Interviewer: How does a small helical binder grip a surface where greasy aromatic side chains lie beside charged ones? That is the problem posed by this site on a bacterial glycosyltransferase family 2 protein.

The target: MESLSVTIITYNEGKDIRDCLESVKWADEIIIVDSFSTDKTVDICEEYTDKIYKEEWKGYASQKNSAIDKAKSDWILSIDADEKVPNPLKEEIFSVLSSPNKKEGYFIARKNFFCGRWIKHGGWYPDYTMRLFRKGKGRFPVREVHESAVVTGATGYLTNPLEHYTYQSVSDFLQRMNQYSSLSAQEYFHKGKRAKLIQIIFGPIFTFIRMYIIQRGFLDGYLGLLLSVLYSYYTFTKYAKLKELVDSHSPG

The starting minibinder: DDDARERLFLAIAKLFRPFMRERADDPFFEGPSSEIRAFFAEYGDDSLDDESSRRLLAAYFAWQLRRR

Co-folded model of the target and the binder:
């Protein structure tokens, strides 16, 4: 059976990292690249591996590639600190590593949970990204934020998904939305973007129609409606905050 | 009246095109950002001519419907 390194990048993941690490402690190697966490993240990681590297944040792709470069196994499983590998996926990975394997990388879907419930529609599932690949055959493209590695050679799909527990409550969503919409608005402002009235009005409308109608969010019941409304509000808030930044920095 | 429908479809396509692209670049949304980016790599000229906008909107909705 070929060997496996699990690579994880972290920053202040103290609430989630233990569950993540428990789900992959069966791996031959665990590589952690930590961006100078200030909570218990590193202390928890030390219970599972001595291969913990502290590195300044250089961007999503750069951090993941740094972890890949440190791994010594035949195969890489790249996961996020807030994800878990359930037992069916573990068994499927072992099957791949034990067989005469013709493919160089495998896409794995992610189940995204909101308030403890798996969300099957609204664009949240299936959520395939390249996660499992032969050492030396996969890298994350650096020029932009990517959630998926690019693999040289033939690729396939695994059938069992990862688990990702995104938001535990509406309050959790709103707190993180408030932070992220501010950062996104500042990024847009520094790039010279301005909030047009058409974006403020029609961005949220498009988001709702896309998630609830086109992507069939209505099939998730109340939570599907709730998510569609929450992301529409996020879209509105992002552009509203951009308008505030533009207006407050107008010359004269 | 076919001309009026075509103009309306093109207006909707032009209105929604930037939001479809901005969704691809926003990691706060859960779901298949890499697949969305791959979709726009195939259709992603910055031209806003009427034909490319029509093709993009139609292809985008067809792609979203296939994900069911």
């Amino acid at each position: 059976m070929e060997s496996l390194s699990v690579t994880i990048i972290t920053y202040n993941e103290g609430k989630d990292i233990r569950d993540c690490l428990e789900s992959v402690k069966w791996a031959d190697e665990i590589i952690i690249v930590d961006s100078f966490s200030t909570d218990k993240t590193v202390d928890i990681c030390e219970e599972y591996t001595d291969k913990i590297y502290k590195e300044e944040w250089k961007g999503y792709a750069s951090q993941k590639n740094s972890a890949i470069d440190k791994a010594k196994s035949d195969w890489i499983l790249s996961i996020d600190a807030d994800e878990k590998v359930p037992n069916p996926l573990k068994e499927e990975i072992f099957s791949v590593l034990s067989s005469p394997n013709k493919k160089e990388g495998y896409f794995i879907a992610r189940k995204n949970f909101f308030c403890g419930r798996w969300i099957k529609h609204g664009g949240w599932y299936p959520d395939y990204t390249m996660r499992l690949f032969r050492k030396g055959k996969g890298r994350f493209p650096v020029r932009e934020v990517h959630e998926s590695a690019v693999v040289t050679g033939a690729t396939g799909y695994l059938t069992n998904p990862l688990e990702h527990y995104t938001y535990q409550s509406v309050s959790d969503f709103l707190q993180r939305m408030n932070q992220y919409s501010s950062l996104s608005a500042q990024e847009y402002f520094h790039k010279g973007k301005r909030a047009k009235l058409i974006q403020i009005i029609f961005g949220p409308i498009f988001t709702f129609i896309r998630m609830y109608i086109i992507q069939r969010g209505f099939l998730d019941g109340y939570l599907g409606l709730l998510l569609s409304v929450l992301y529409s509000y996020y879209t509105f808030t992002k552009y509203a905050k951009l308008k505030e930044l533009v207006d407050s920095h107008s010359p004269g | 009246d076919d001309d009026a429908r075509e103009r309306l479809f093109l207006a909707i396509a032009k209105l929604f095109r930037p939001f479809m692209r901005e969704r691809a670049d926003d990691p706060f949304f859960e779901g298949p950002s890499s697949e969305i980016r791959a979709f726009f790599a195939e259709y992603g000229d910055d031209s806003l001519d009427d034909e490319s906008s029509r093709r993009l909107l139609a292809a985008y909705f067809a792609w979203q419907l296939r994900r069911r």

Designer: It needs to cover the hydrophobic patches while giving nearby charges suitable partners. All structures and binding effects here are computed, not measured. Residues numbered above 100 are the target's; the rest are the binder's. Each trial is compared with the reference, the best design so far.

Interviewer: Take F19M/F29P/S33I. Is the predicted effect on affinity enhancing, neutral or detrimental?

Designer: Strongly detrimental, and the model cannot place the binder reliably. In the starting design, Phe19 lies against Phe202 and Phe206, and loop residue Phe29 against Met211, Tyr231 and Tyr234. Losing both rings may be responsible, but the substitutions cannot be separated.

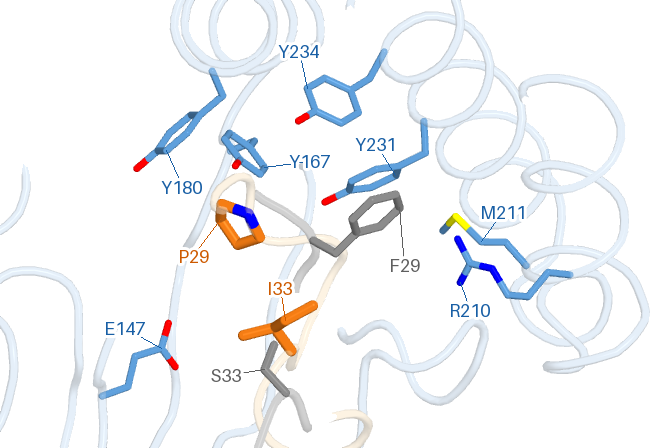
F29P and S33I near Met211, Tyr231 and Tyr234, with old side chains gray, new ones orange and target residues blue. Throughout, dashed lines are the polar contacts of just the one model drawn; some don't hold up in repeat predictions, and the text doesn't count them.

Interviewer: Should F61L be considered a predicted gain-of-binding variant?

Designer: Yes, and it becomes the reference. In helix 3, Phe61 only grazes Ile214, whereas leucine packs against it, suggesting that the branched side chain fits better.

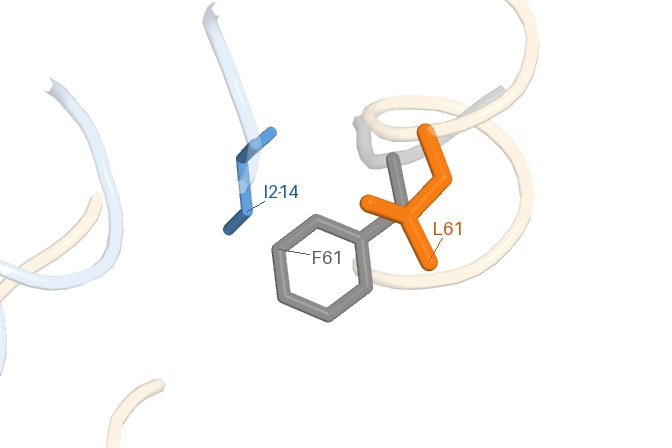
F61L beside Ile214.

Interviewer: Weaker or stronger in the model: the binder with P32Q?

Designer: Weaker. Pro32, in helix 2, rests on Asp127. Glutamine makes a backbone hydrogen bond there and reaches Thr129, but Glu22 loses its salt bridge to Lys238 and Leu15 leaves Phe202, which may outweigh the gain.

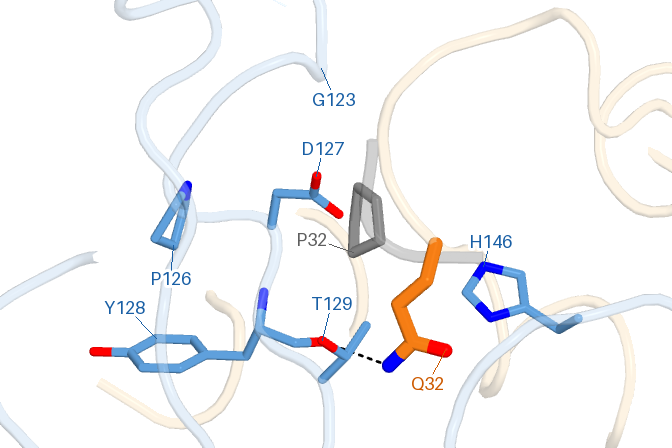
P32Q near Asp127 and Thr129.

Interviewer: Is the D25Q/P32Q/I36M variant predicted to bind more tightly than the reference?

Designer: No, more weakly. Gln32 now sits against Gly123, while Gln25 and Met36 add almost no contact. Glu22 again loses Lys238, and also its packing on Tyr239.

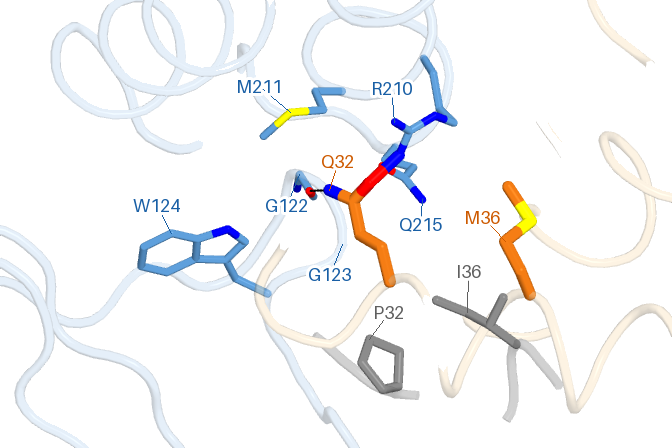
P32Q and I36M near Gly123 and Arg210, with the old binder laid onto the new pose.

Interviewer: How would you classify the computed effect of P32Q/S34R/E35Q?

Designer: Enhancing, so all three carry forward. Gln32 hydrogen-bonds to Arg210 and packs against Gly123 and Met211. Positions 34 and 35 previously only brushed the target; now Arg34 forms a salt bridge with Asp127 and Gln35 rests on Gly123. Since P32Q alone fares worse, it appears to depend on its neighbors.

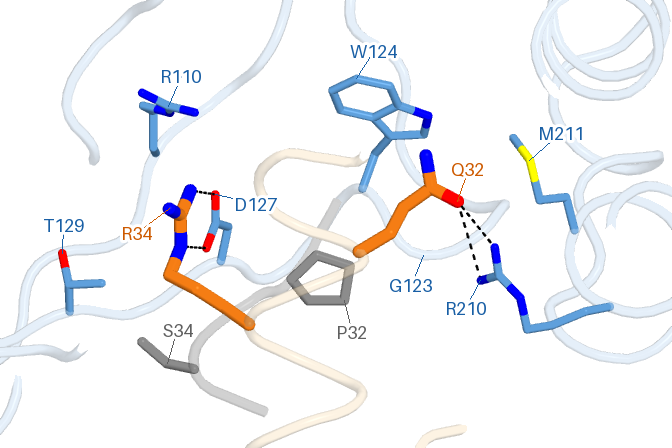
P32Q and S34R near Asp127 and Arg210, with the old binder laid onto the new pose.

Interviewer: Does R34H gain binding in the prediction?

Designer: No, it loses binding. Histidine touches Ser148 but gives up the Asp127 salt bridge and the packing on Thr129. Arginine's reach and charge seem worth having, even near the positive Arg110.

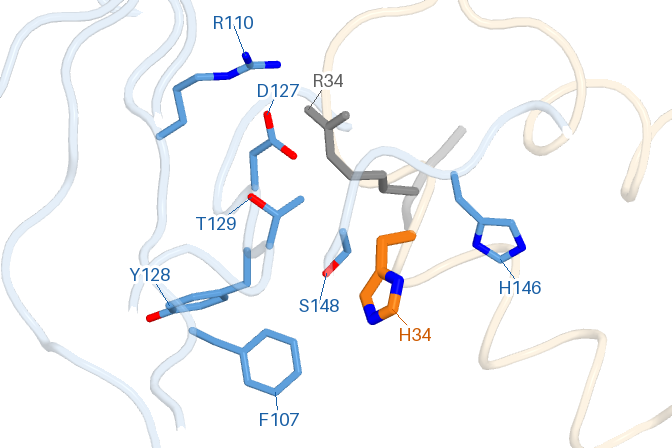
R34H near Asp127, Thr129 and Ser148.

Interviewer: With R68Q, is modelled binding weaker or stronger?

Designer: Neither, so Arg68 stays. Glutamine at the binder's tail still packs against Arg216 and removes a like-charge pairing, which apparently costs little at this end.

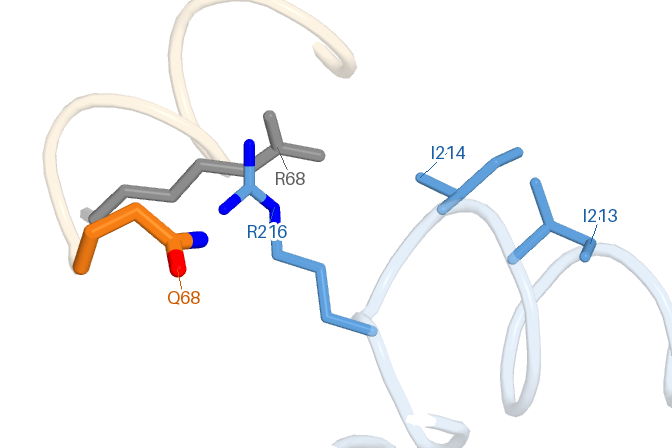
R68Q beside Arg216.

Interviewer: Is F28Y/Q32F/R34H expected to bind more tightly?

Designer: No, far more weakly, and the binder shifts. Phe28 nestles among Phe173, Met177, Tyr180, Tyr231 and Tyr234; tyrosine keeps only Tyr180 of these and hydrogen-bonds to Glu187. The links from position 32 to Arg210 and from 34 to Asp127 also vanish, so the hydroxyl cannot be singled out.

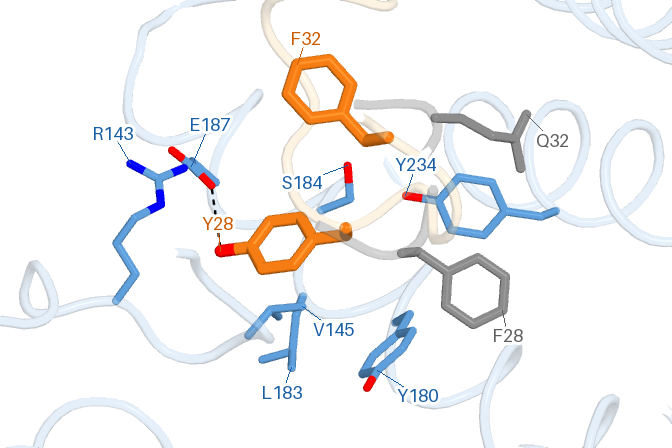
F28Y and Q32F, with Tyr180, Glu187 and Tyr234 among the target residues drawn.

Interviewer: Is D1G predicted to be enhancing, neutral or detrimental?

Designer: Neutral, and it is not kept. Neither residue at the binder's first position makes lasting contact with the target.

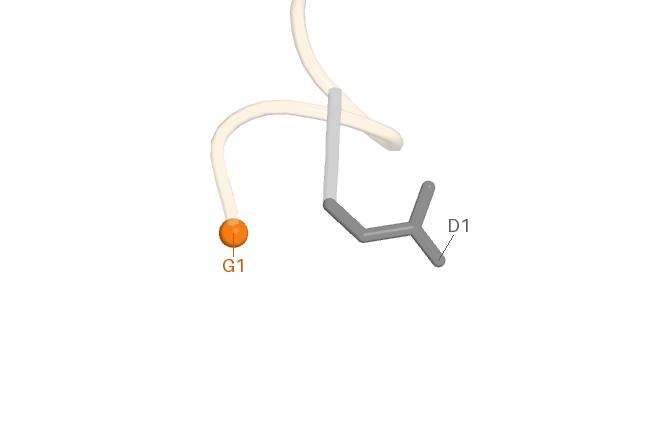
D1G, with no target residue close enough to draw.

Interviewer: Does the model make F19L a gain-of-binding variant?

Designer: No, binding is about the same, and Phe19 stays. In helix 1, the ring spans Gln199, Phe202, Gly203 and Phe206, while leucine keeps only Phe206. That hydrophobic contact may be enough.

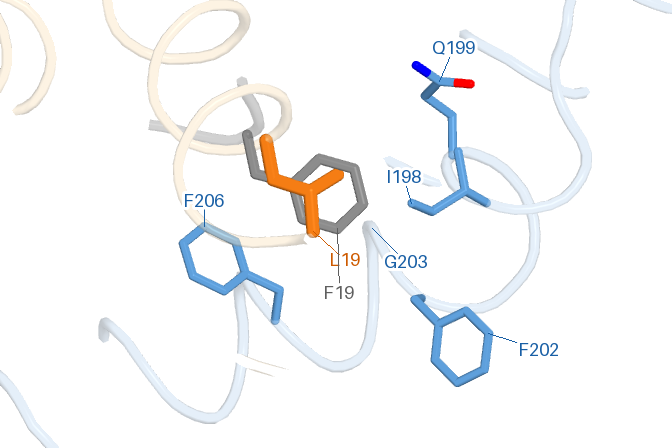
F19L near Phe202 and Phe206.

Interviewer: For Q35V, is the prediction weaker or stronger?

Designer: Much weaker. Glutamine packs against Gly123, which valine scarcely reaches. Tyr60 also loses its hydrogen bond to Gln215, and Arg68 leaves Arg216. A short, branched side chain probably suits neither this helix nor the exposed backbone of the target's loop.

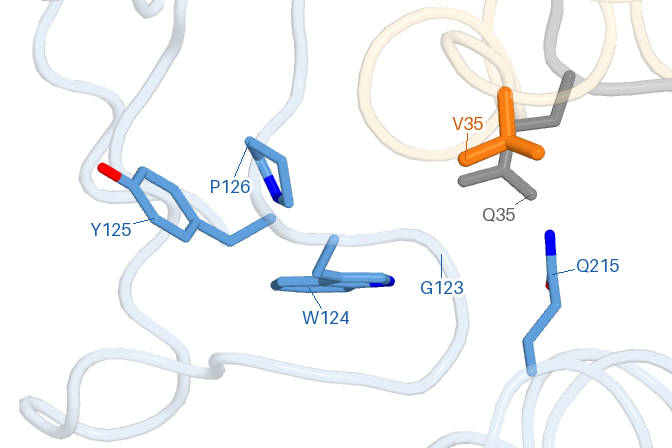
Q35V near Gly123 and Gln215.

Interviewer: Does Q32S give tighter computed binding than the reference?

Designer: No, weaker. Serine keeps a hydrogen bond to Arg210 and adds others to Gly123 and Gln215, but loses the packing on Met211, while Tyr60 loses its bond to Gln215. Glutamine may fill the space better, though the contacts do not settle it.

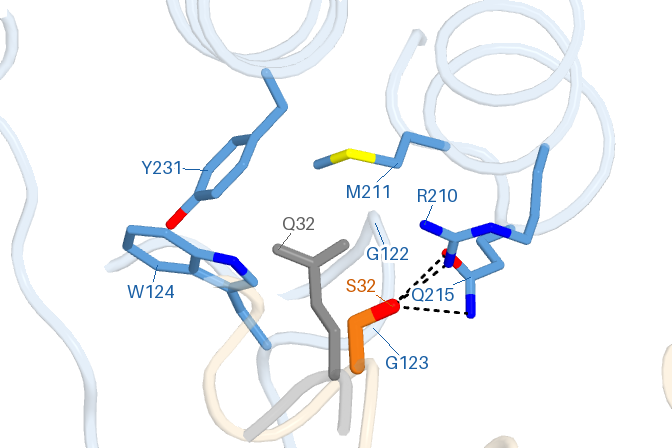
Q32S near Gly123, Arg210 and Gln215.

Interviewer: How does the model classify F19Y/F28P/Y60K?

Designer: As severely detrimental, with no dependable binding arrangement. Proline removes the Phe28 ring from its aromatic pocket, a plausible cause. But the trial also adds a hydroxyl at position 19 and replaces Tyr60, which lies on Ile214, with a charged residue.

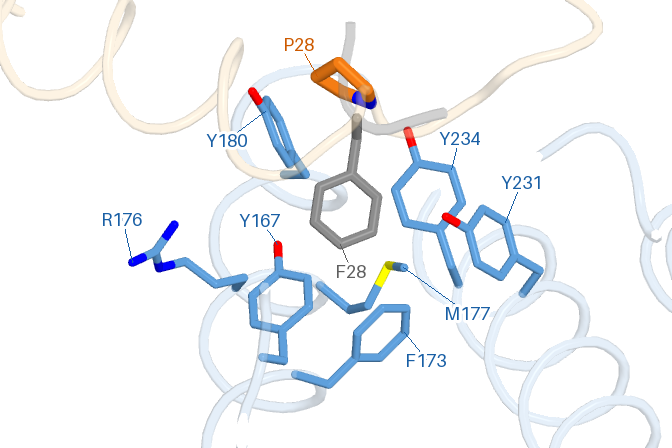
F28P among Phe173, Tyr180, Tyr231 and Tyr234.

Interviewer: Should we expect L15M/F28W/R37N to gain binding?

Designer: No, it is predicted to lose binding. Met15 keeps leucine's contact with Ile198, and Asn37 gives up only a glancing touch on Val145 and His146. Trp28 reaches further, to Tyr167 and Arg176, but lacks the backbone hydrogen bond to Tyr231. The cause is unclear, but wider contact does not guarantee improvement.

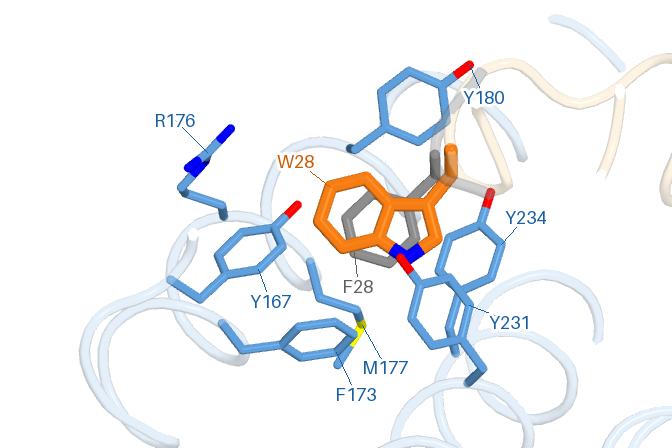
F28W among Tyr167, Arg176, Tyr180 and Tyr231.

Interviewer: Weaker or stronger, as computed: the binder with R23E?

Designer: Stronger, and it becomes the reference. In helix 1, Arg23 sits close to the equally positive Arg210. Glutamate forms a salt bridge with it while retaining the Thr207 hydrogen bond and Phe206 packing. Turning repulsion into attraction is the likely explanation.

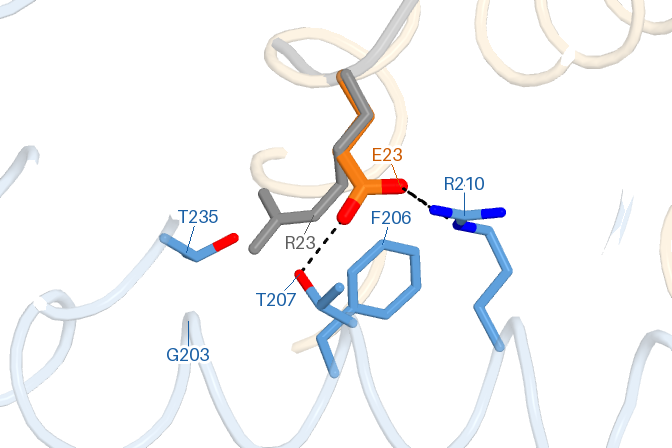
R23E near Phe206, Thr207 and Arg210.

Interviewer: Is tighter binding predicted for E30L/Q32R/R67M?

Designer: No, weaker. Leu30 trades the loop's salt bridge with Arg110 for packing on Trp124 and Thr166. Arg32 loses Arg210 and Met211, and Arg34 loses Asp127. Position 67 hardly reaches Pro126 either way, so the disrupted polar network is the likelier cause.

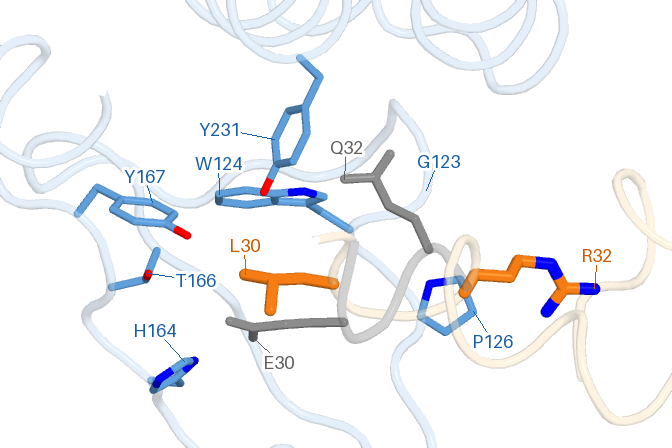
Q32R and E30L near Gly123, Trp124 and Thr166.

Interviewer: Classify G31R: enhancing, neutral or detrimental in the model?

Designer: Neutral, so Gly31 stays. Where glycine makes little contact, arginine packs against Asn112 and Trp124 and pairs with Asp127. It also approaches Arg110, and that repulsion may cancel the benefit.

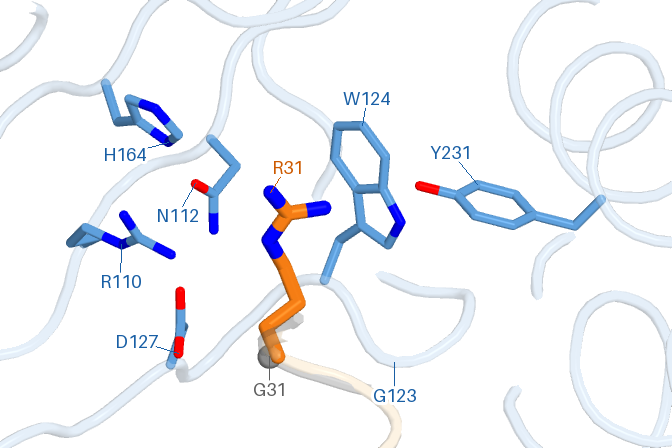
G31R near Arg110, Trp124 and Asp127.

Interviewer: Does L15W count as a predicted gain in binding?

Designer: No, binding is essentially unchanged, and Leu15 stays. Tryptophan leaves Ile198, reaches Ile205 and Phe206, and hydrogen-bonds to the backbone of Phe202. It seems to exchange one adequate fit for another.

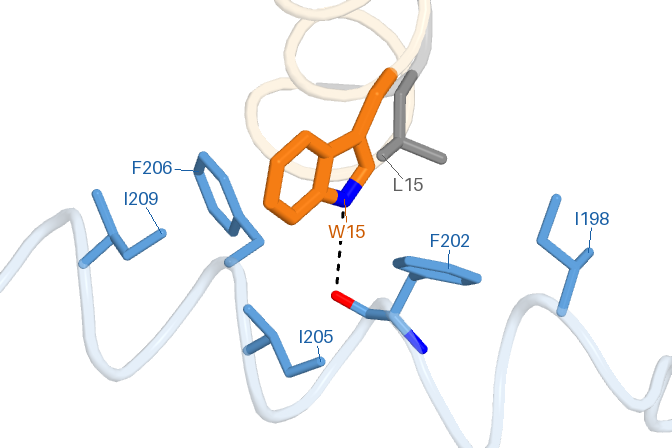
L15W near Ile198, Phe202 and Ile205.

Interviewer: Which design comes out best overall?

Designer: The one carrying R23E/P32Q/S34R/E35Q/F61L. Its interface is modelled with confidence, and its predicted binding is far better than that of the start.

Its sequence: DDDARERLFLAIAKLFRPFMREEADDPFFEGQSRQIRAFFAEYGDDSLDDESSRRLLAAYLAWQLRRR

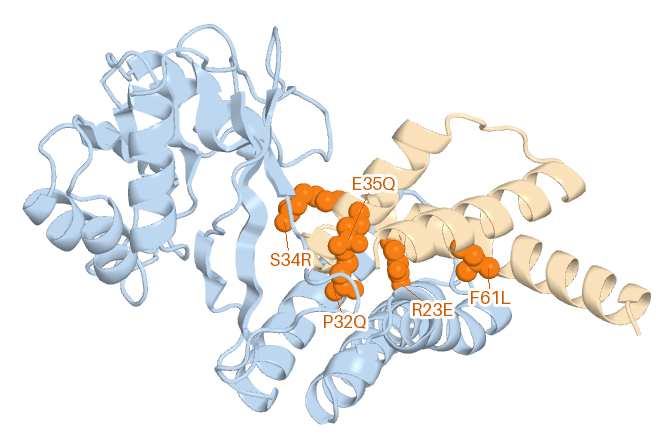
The final complex, with the target pale blue, the binder pale orange and side chains that differ from the start as orange spheres.

Interviewer: What does this target want from a binder?

Designer: The predictions favor hydrophobic side chains in three places. Leu15, Phe16, Phe19 and Met20 cover the helix bearing Phe202 and Phe206, with some freedom of size at 15 and 19. Phe28 and Phe29 lie against Tyr231 and Tyr234, and Tyr60 and Leu61 meet Ile214.

Around these, they favor matched charges: Glu23 with Arg210, Asp26 with Lys238, Glu30 with Arg110, and Arg34 with Asp127. Glutamines at 32 and 35, alongside Arg34, supply long polar side chains that reach Arg210 and the Gly123 loop.

They argue against a positive charge at 23 and against shortening 32, 34 or 35. Every variant replacing Phe28 or Phe29 also fares worse, though always with other substitutions present, so keeping both rings is the cautious choice.